# Side-chain changes in a minibinder against a HipA N-terminal domain-containing protein

The target was a HipA N-terminal domain-containing protein from Actinomycetes.

Target sequence: MTDLEALRRVRGADVYKAGCLAASITRAKGGGTEFAYLPGYSGDPVASTLPVDAAPVISASGSVPAFFAGLLPEGHRLTVLRRAVKTSVNDELSLLLAVGADAPGDVQVYPSADSS

Starting binder sequence: SEESRERLRRMVYYLRPLLENYFNSGGKVSPEEIIEYAARRASRLKDPEKRRELLEVFRDAVLGRIKSLDEFERIALKIADQ

Predicted complex (target, then binder):
Amino acid sequence: MTDLEALRRVRGADVYKAGCLAASITRAKGGGTEFAYLPGYSGDPVASTLPVDAAPVISASGSVPAFFAGLLPEGHRLTVLRRAVKTSVNDELSLLLAVGADAPGDVQVYPSADSS
Amino acid sequence: SEESRERLRRMVYYLRPLLENYFNSGGKVSPEEIIEYAARRASRLKDPEKRRELLEVFRDAVLGRIKSLDEFERIALKIADQ
Repeated sequence: MTDLEALRRVRGADVYKAGCLAASITRAKGGGTEFAYLPGYSGDPVASTLPVDAAPVISASGSVPAFFAGLLPEGHRLTVLRRAVKTSVNDELSLLLAVGADAPGDVQVYPSADSS
Repeated sequence: SEESRERLRRMVYYLRPLLENYFNSGGKVSPEEIIEYAARRASRLKDPEKRRELLEVFRDAVLGRIKSLDEFERIALKIADQ
């Protein structure tokens, strides 16, 4: 049985672009997240709003960058997902980890390789 | 245990593309930087001897002592499967 509640304890995510390891999202001090391209990544940007040479992106209040928030389901499906993950606060990283491996398009998100 | 081996294999499959990023960087990332990054990512592995061995193979690959990404993966998977 997949334990979706455990996703709240996952500290980070590995982001793939077109099958290539591109970036990480990690929980940041103060309750947000940090998106950063990995050292040496030279492929396409994950999204046009996330250029490869940009500084890391800090998102506050349990958020992820808008591109990744856009991968989450909407409306009723989001409500069901929040219940399955059992989050009582905004925790977009946990929600992203629940759906990110199956996201449409060429960006997939997995629990960090050093998690489990 | 089989769980421990699975975790090591996942780390090998992560380290291979990380090494590829380093080689494709064209000097943007120093050997020391990528070796330290790999060590941080591997720090949660619970078998310290295998963790040390895996990181030594990664270091050897970064320093040009291993001929290819395929050779790195093959050597690293042998450590994981011991």

All structures and effects on binding described here were computed, and none was measured in an experiment.

## Glycine in place of Asn24, glutamine in place of Arg41

Together, these changes to the binder were expected to reduce affinity sharply, so the starting design remained the baseline. Arg41, on the binder's second helix, had formed salt bridges with target Asp14 and Asp114 and a hydrogen bond with target Ser112. Binder Asn24 had only grazed target Ser42. The variant could not be placed reliably on the target. Losing the positive charge between two carboxylates was the likelier cause, though neither change was tested alone.

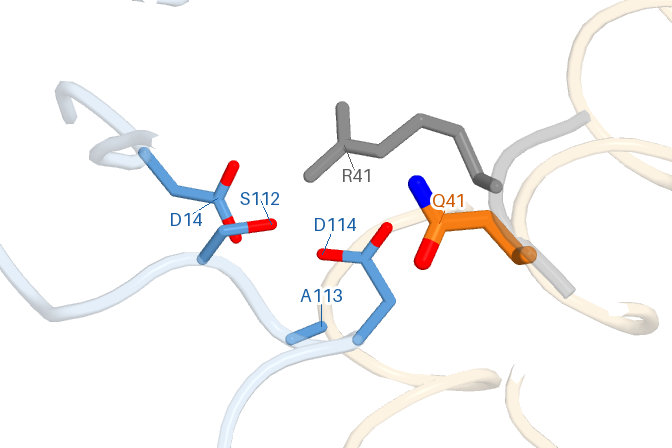
Glutamine in place of Arg41, overlaid on the baseline pose near target Asp14, Ser112 and Asp114, with the old side chain gray, the new one orange and the target blue. These views use one predicted model apiece and draw its polar contacts as dashes; only those that persist from model to model count as bonds in the text.

## Aspartate in place of Pro17, proline in place of Lys46

This variant was expected to enhance affinity and became the baseline. In the binder's first helix, Pro17 had rested against target Leu21. Aspartate kept that contact and added packing and a hydrogen bond with target Tyr16, whose hydroxyl is a natural partner for a carboxylate. Removing a proline may also have steadied the helix. Binder position 46, in a loop, made no lasting contact in either form, but its contribution could not be separated.

Elsewhere, binder Arg10 gained a hydrogen bond to the backbone of target Ser115, and the backbone of binder Asn24 gained one to target Ser42. Binder Asn21 lost contact with target Gly40.

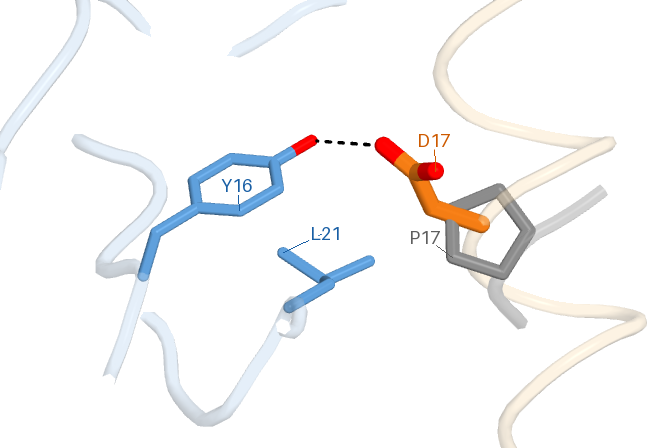
Aspartate in place of Pro17, beside target Tyr16 and Leu21.

## Leucine in place of Arg10, lysine in place of Glu33

The pair was expected to reduce affinity and was dropped. Leucine's side chain could not reproduce Arg10's hydrogen bond to the backbone of target Ser115, a plausible source of the loss. On the second helix, lysine gave up Glu33's faint contact with target Pro39. Binder Asp17 also stopped packing against target Tyr16.

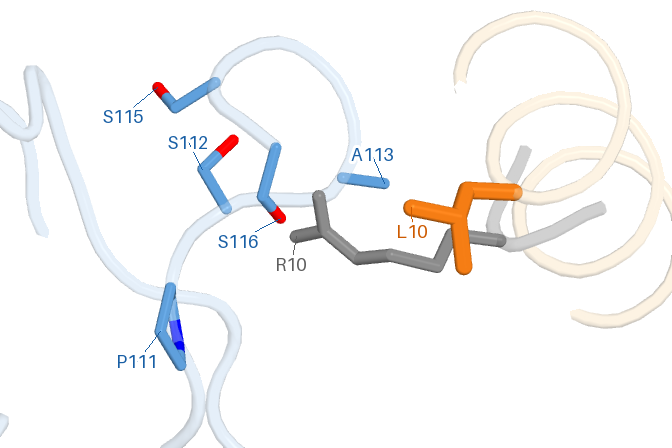
Leucine in place of Arg10, near target Ala113, Ser115 and Ser116.

## Glutamate in place of Pro48

Predicted affinity was essentially unchanged by this substitution, and the baseline stood. Position 48 lay in the binder's third helix, where neither side chain made sustained contact with the target.

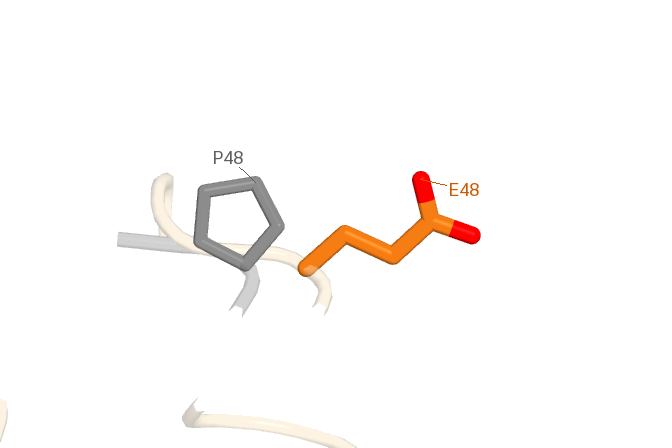
Glutamate in place of Pro48, with no target residue near enough to show.

## Serine in place of Arg10, leucine in place of Ile34

A large reduction in affinity was expected, and neither change was kept. Serine, far shorter than arginine, lost the bond to the backbone of target Ser115. Leucine only brushed target Pro39, against which the differently branched Ile34 had packed. The packing of binder Asp17 against target Tyr16 and the bond from binder Asn24 to target Ser42 also disappeared. Loosening both helices at once may explain the size of the loss.

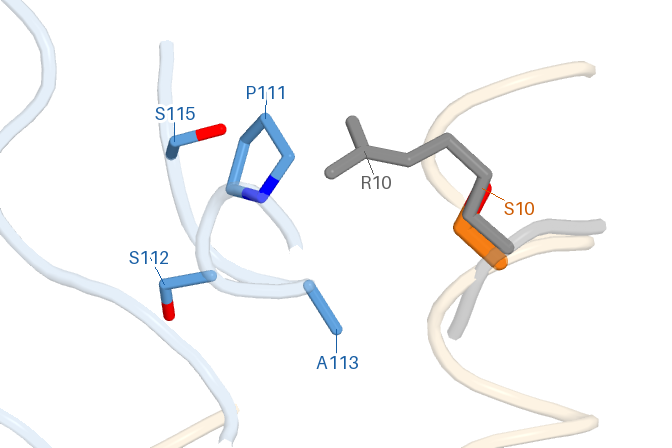
Serine in place of Arg10, near target Ser112, Ala113 and Ser115.

## Arginine in place of Tyr14, tyrosine in place of Arg44

This combination was expected to reduce affinity greatly and was discarded. From the binder's first helix, Tyr14 had lain against target Asp14, Leu21 and Ala113. Arginine made a salt bridge with that aspartate and still met the alanine, but abandoned the leucine. At binder position 44, tyrosine kept contact with target Arg11 while removing a close pairing of positive charges.

The better charge matching apparently did not repay the lost packing and two lost hydrogen bonds, from binder Arg10 to target Ser115 and from binder Asn24 to target Ser42.

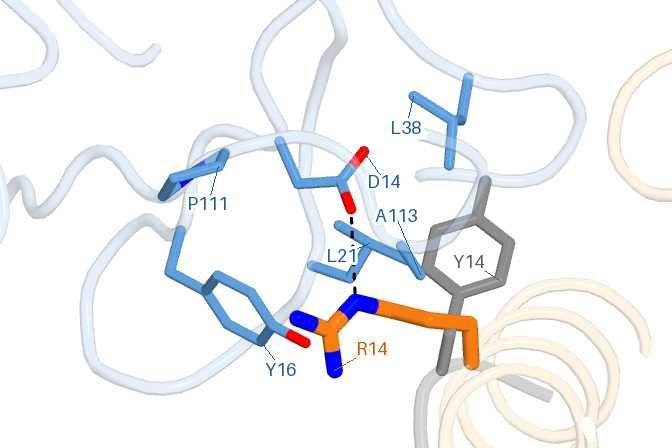
Arginine in place of Tyr14, among target Asp14, Leu21, Leu38 and Ala113.

## Arginine in place of Glu6, leucine in place of Ala42, glutamate in place of Leu63

These three changes were expected to enhance affinity, and all entered the baseline. None of the positions touched the target consistently, before or after, so the benefit was presumably indirect. Binder Arg7 gained a hydrogen bond to the backbone of target Asp114, and binder Arg44 settled against the same aspartate, escaping the like charge of target Arg11. The contacts did not reveal which change was responsible.

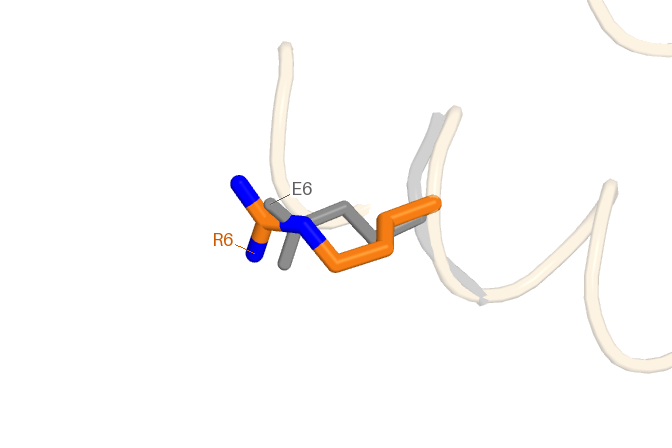
Arginine in place of Glu6, with no target residue close enough to draw.

## Arginine in place of Tyr14

On its own, this change was expected to reduce affinity, so tyrosine stayed. Arginine formed a salt bridge with target Asp14, hydrogen-bonded to the backbone of target Pro111 and lay against target Tyr16 and Ala113. Yet it again left target Leu21, suggesting that an aromatic ring on this hydrophobic surface was worth more than the added polar contacts.

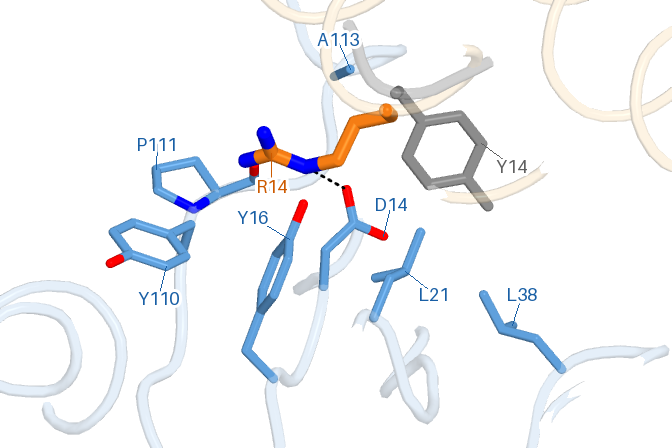
Arginine in place of Tyr14, with target Asp14, Tyr16, Leu21, Pro111 and Ala113.

## Serine in place of Glu2, arginine in place of Met11, glycine in place of Glu33

The variant was expected to leave affinity about where it was and was not adopted. Binder Met11 had packed against target Ala113 and Asp114, whereas arginine engaged only the alanine, adding a bond to its backbone. The other two positions made little or no contact throughout.

The binder also shifted. Its Tyr14 left target Leu21 for target Ser112 and a hydrogen bond with target Asp14, and its Asn21 bonded to the backbone of target Gly19. Its Arg7 lost hold of target Asp114 and Ser116. Gains and losses seemed to cancel.

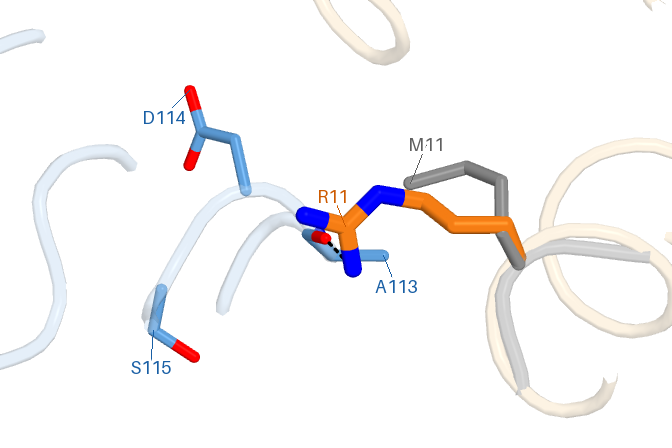
Arginine in place of Met11, near target Ala113, Asp114 and Ser115, with the old binder overlaid on the new pose.

## Alanine in place of Glu3

No appreciable effect on affinity was expected, and the baseline was retained. Neither residue at this spot near the binder's N-terminus engaged the target steadily. Binder Glu33 gained packing against target Pro39, without evident benefit.

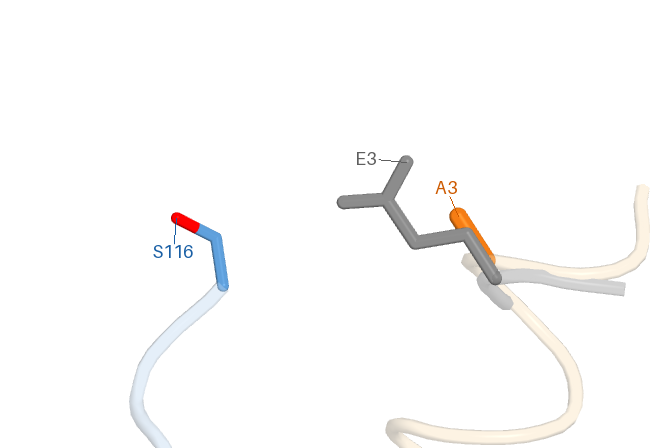
Alanine in place of Glu3, with target Ser116.

## Phenylalanine in place of Asp17, alanine in place of Arg41

These changes were expected to reduce affinity severely and were set aside. No dependable binding arrangement emerged. Phenylalanine's side chain could not replace Asp17's hydrogen bond to target Tyr16, and alanine had neither the reach nor the charge to bridge target Asp14 and Asp114. Either loss could have mattered.

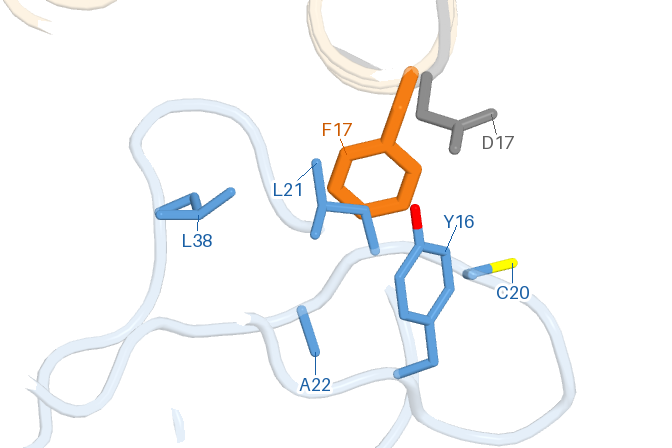
Phenylalanine in place of Asp17, overlaid on the baseline pose near target Tyr16, Leu21 and Leu38.

## Lysine in place of Tyr14

Lysine here was expected to reduce affinity markedly and was not carried forward. It made salt bridges with target Asp14 and Asp114 and a hydrogen bond with target Ser112, but lost tyrosine's contact with target Leu21. Binder Arg7 switched its bond from the backbone of target Asp114 to that of Ser115, while binder Leu18 and Arg41 gained packing against target Leu38 and Asp114, respectively. Charged groups pay a price for leaving water, which may be why the new pairings could not make up for the ring.

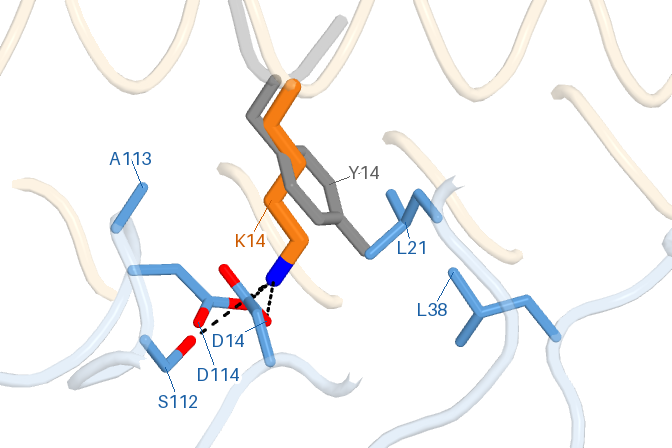
Lysine in place of Tyr14, among target Asp14, Leu21, Ser112 and Asp114.

## Aspartate in place of Met11, phenylalanine in place of Tyr14, leucine in place of Asn24

A steep reduction in affinity was expected from this trio, so the baseline held. Aspartate lost most of Met11's packing and brought a negative charge toward target Asp114, a likely mismatch. Phenylalanine kept target Asp14 and Leu21 while trading Ala113 for Leu38. Binder position 24 lost its backbone bond to target Ser42, and binder Arg7 let go of target Asp114 and Ser116. This variant alone could not apportion the loss.

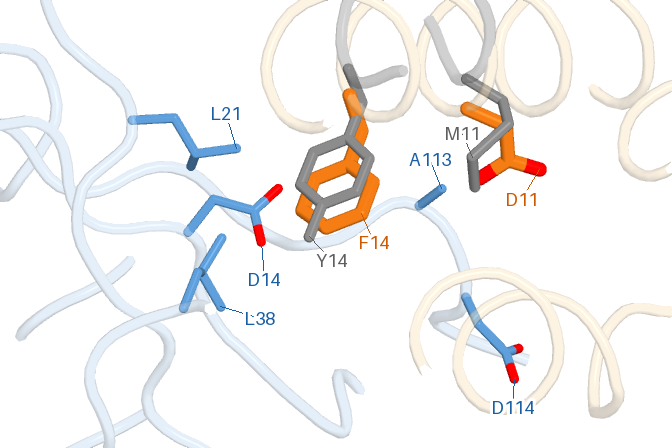
Phenylalanine in place of Tyr14 and aspartate in place of Met11, near target Asp14, Leu21, Leu38, Ala113 and Asp114.

## Lysine in place of Tyr37, tyrosine in place of Arg41

Changing both second-helix residues was expected to reduce affinity drastically, and the variant was rejected. Its position on the target was uncertain. The changes removed the ring that had covered target Leu38 and Pro39, along with the charge that had paired with target Asp14 and Asp114. As before, replacing binder Arg41 coincided with the loss of a defined complex, though always alongside another change.

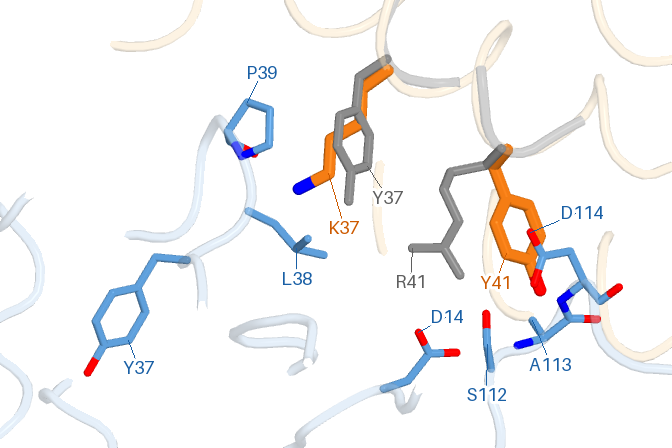
Tyrosine in place of Arg41 and lysine in place of Tyr37, overlaid on the baseline pose near target Asp14, Leu38, Pro39 and Asp114.

## Asparagine in place of Ser25, threonine in place of Arg44

This pair was expected to reduce affinity substantially and was left behind. Binder position 25 still lay against target Gly40, and position 44 against target Asp114, so the contacts did not explain the result. One possibility was the removal of a positive charge beside an acidic patch.

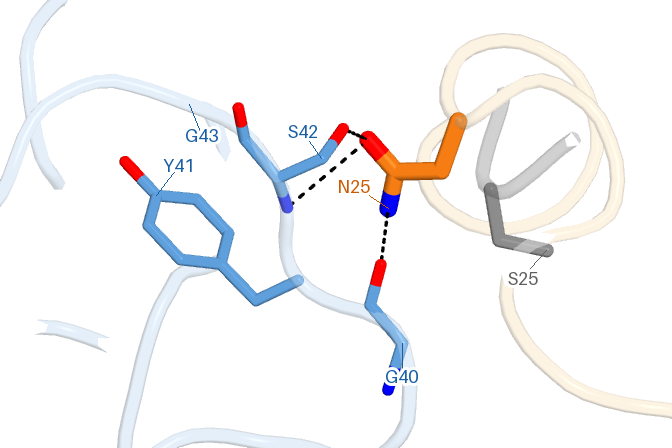
Asparagine in place of Ser25, beside target Gly40, Tyr41, Ser42 and Gly43.

## Histidine in place of Tyr14

With histidine, a large reduction in affinity was expected, and tyrosine was retained. The new ring still touched target Leu21 and Ala113 but no longer target Asp14. Reaching the leucine was evidently not enough, and the smaller, more polar ring probably filled the site less well.

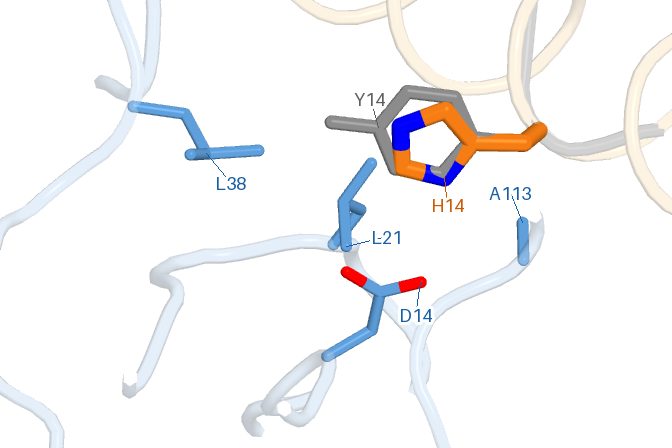
Histidine in place of Tyr14, among target Asp14, Leu21, Leu38 and Ala113.

## Phenylalanine in place of Tyr14

Phenylalanine alone was expected to enhance affinity and joined the baseline. It preserved tyrosine's contacts with target Asp14, Leu21 and Ala113 and added target Leu38. Without the hydroxyl, the ring may have better suited the two leucines. The result also implicated binder Asp11, Leu24 or both in the earlier loss by the trio that included phenylalanine.

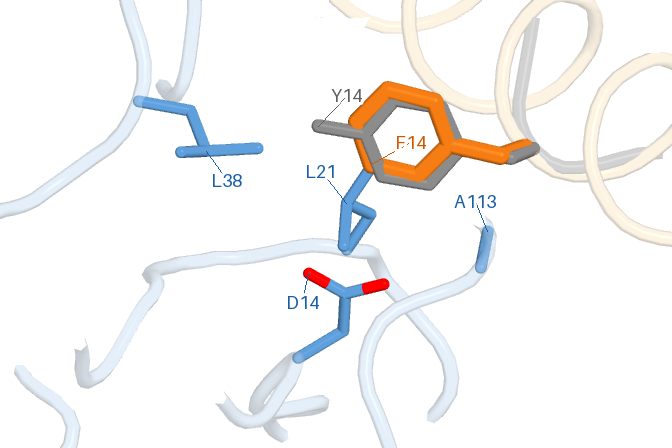
Phenylalanine in place of Tyr14, among target Asp14, Leu21, Leu38 and Ala113.

## Alanine in place of Arg7, methionine in place of Glu33, glutamine in place of Ile34

Together these were expected to reduce affinity, and none was kept. Binder Arg7 had bonded to the backbone of target Asp114 and lain along target Ser115 and Ser116, whereas alanine merely skimmed target Ala113. Methionine lost Glu33's contact with target Pro39, while glutamine maintained Ile34's, though with a more polar side chain. Each could have contributed.

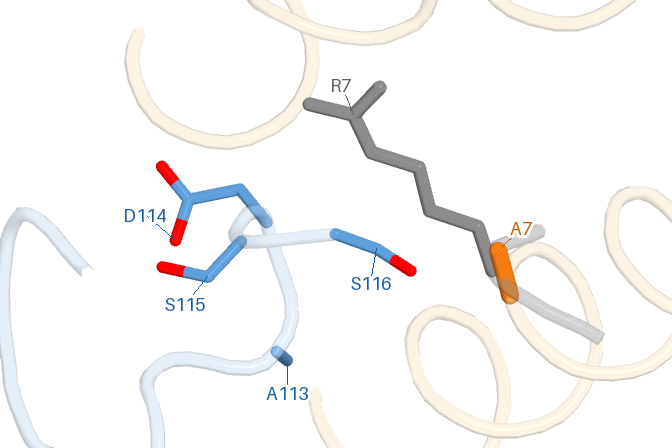
Alanine in place of Arg7, near target Ala113, Asp114, Ser115 and Ser116.

## Glycine in place of Asp17, glutamine in place of Glu20

Reduced affinity was expected for this variant, leaving the baseline intact. Glycine gave up Asp17's hydrogen bond and packing with target Tyr16 and scarcely reached target Leu21. Binder position 20 had no persistent contact either way, making glycine, which also tends to destabilize helices, the likelier cause.

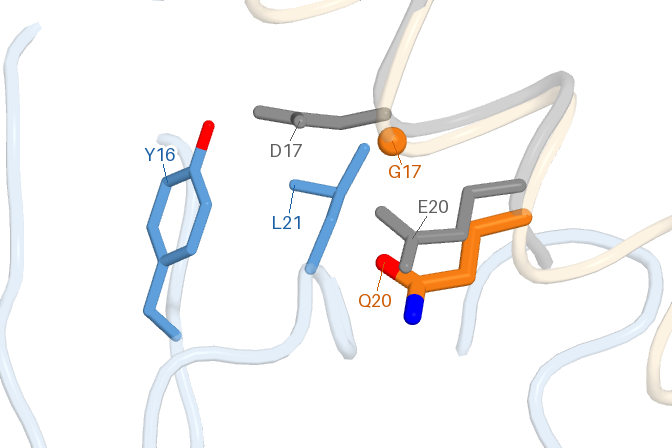
Glycine in place of Asp17 and glutamine in place of Glu20, near target Tyr16 and Leu21.

## The resulting design and what the target favored

The best design carried arginine in place of Glu6, phenylalanine in place of Tyr14, aspartate in place of Pro17, leucine in place of Ala42, proline in place of Lys46 and glutamate in place of Leu63. Together they were expected to enhance affinity greatly over the start, and the interface was modeled with confidence.

Final binder sequence: SEESRRRLRRMVYFLRDLLENYFNSGGKVSPEEIIEYAARRLSRLPDPEKRRELLEVFRDAVEGRIKSLDEFERIALKIADQ

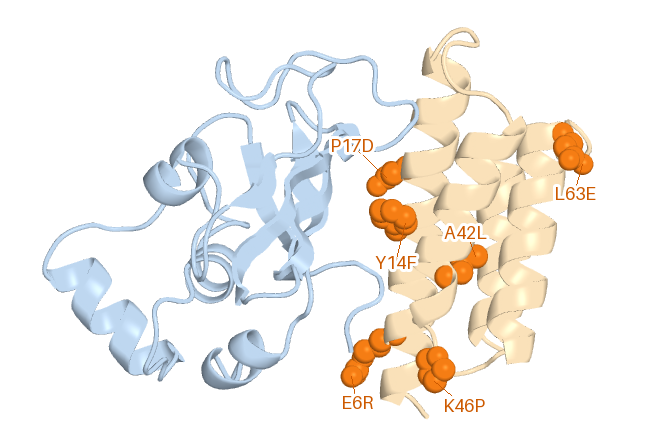
The whole final complex, with the target pale blue, the binder pale orange and side chains that differ from the start as orange spheres.

On the binder's first helix, the predictions favored a hydrophobic aromatic ring at position 14, against target Leu21 and Leu38. Phenylalanine was the best residue tried there, a preference supported by single changes. Evidence from combined changes favored aspartate at 17 to bond with target Tyr16, and arginines at 7 and 10 to reach the backbone of target Asp114 and Ser115. Binder Met11 packed nearby, and binder Asn21, never varied, bonded to the backbone of target Leu21.

On the second helix, again judging from combined changes, the predictions favored Arg41 between target Asp14 and Asp114. They also favored Arg44, which formed a salt bridge with target Asp114 in the final design. Binder Ile34 and Tyr37 supplied nonpolar surface around target Pro39.

The predictions argued against removing these arginines, against arginine, lysine or histidine at binder position 14 and, more tentatively, against aspartate at 11 or glycine at 17. Positive charge was favored where it reached the target's aspartates and backbone while leaving the hydrophobic packing in place.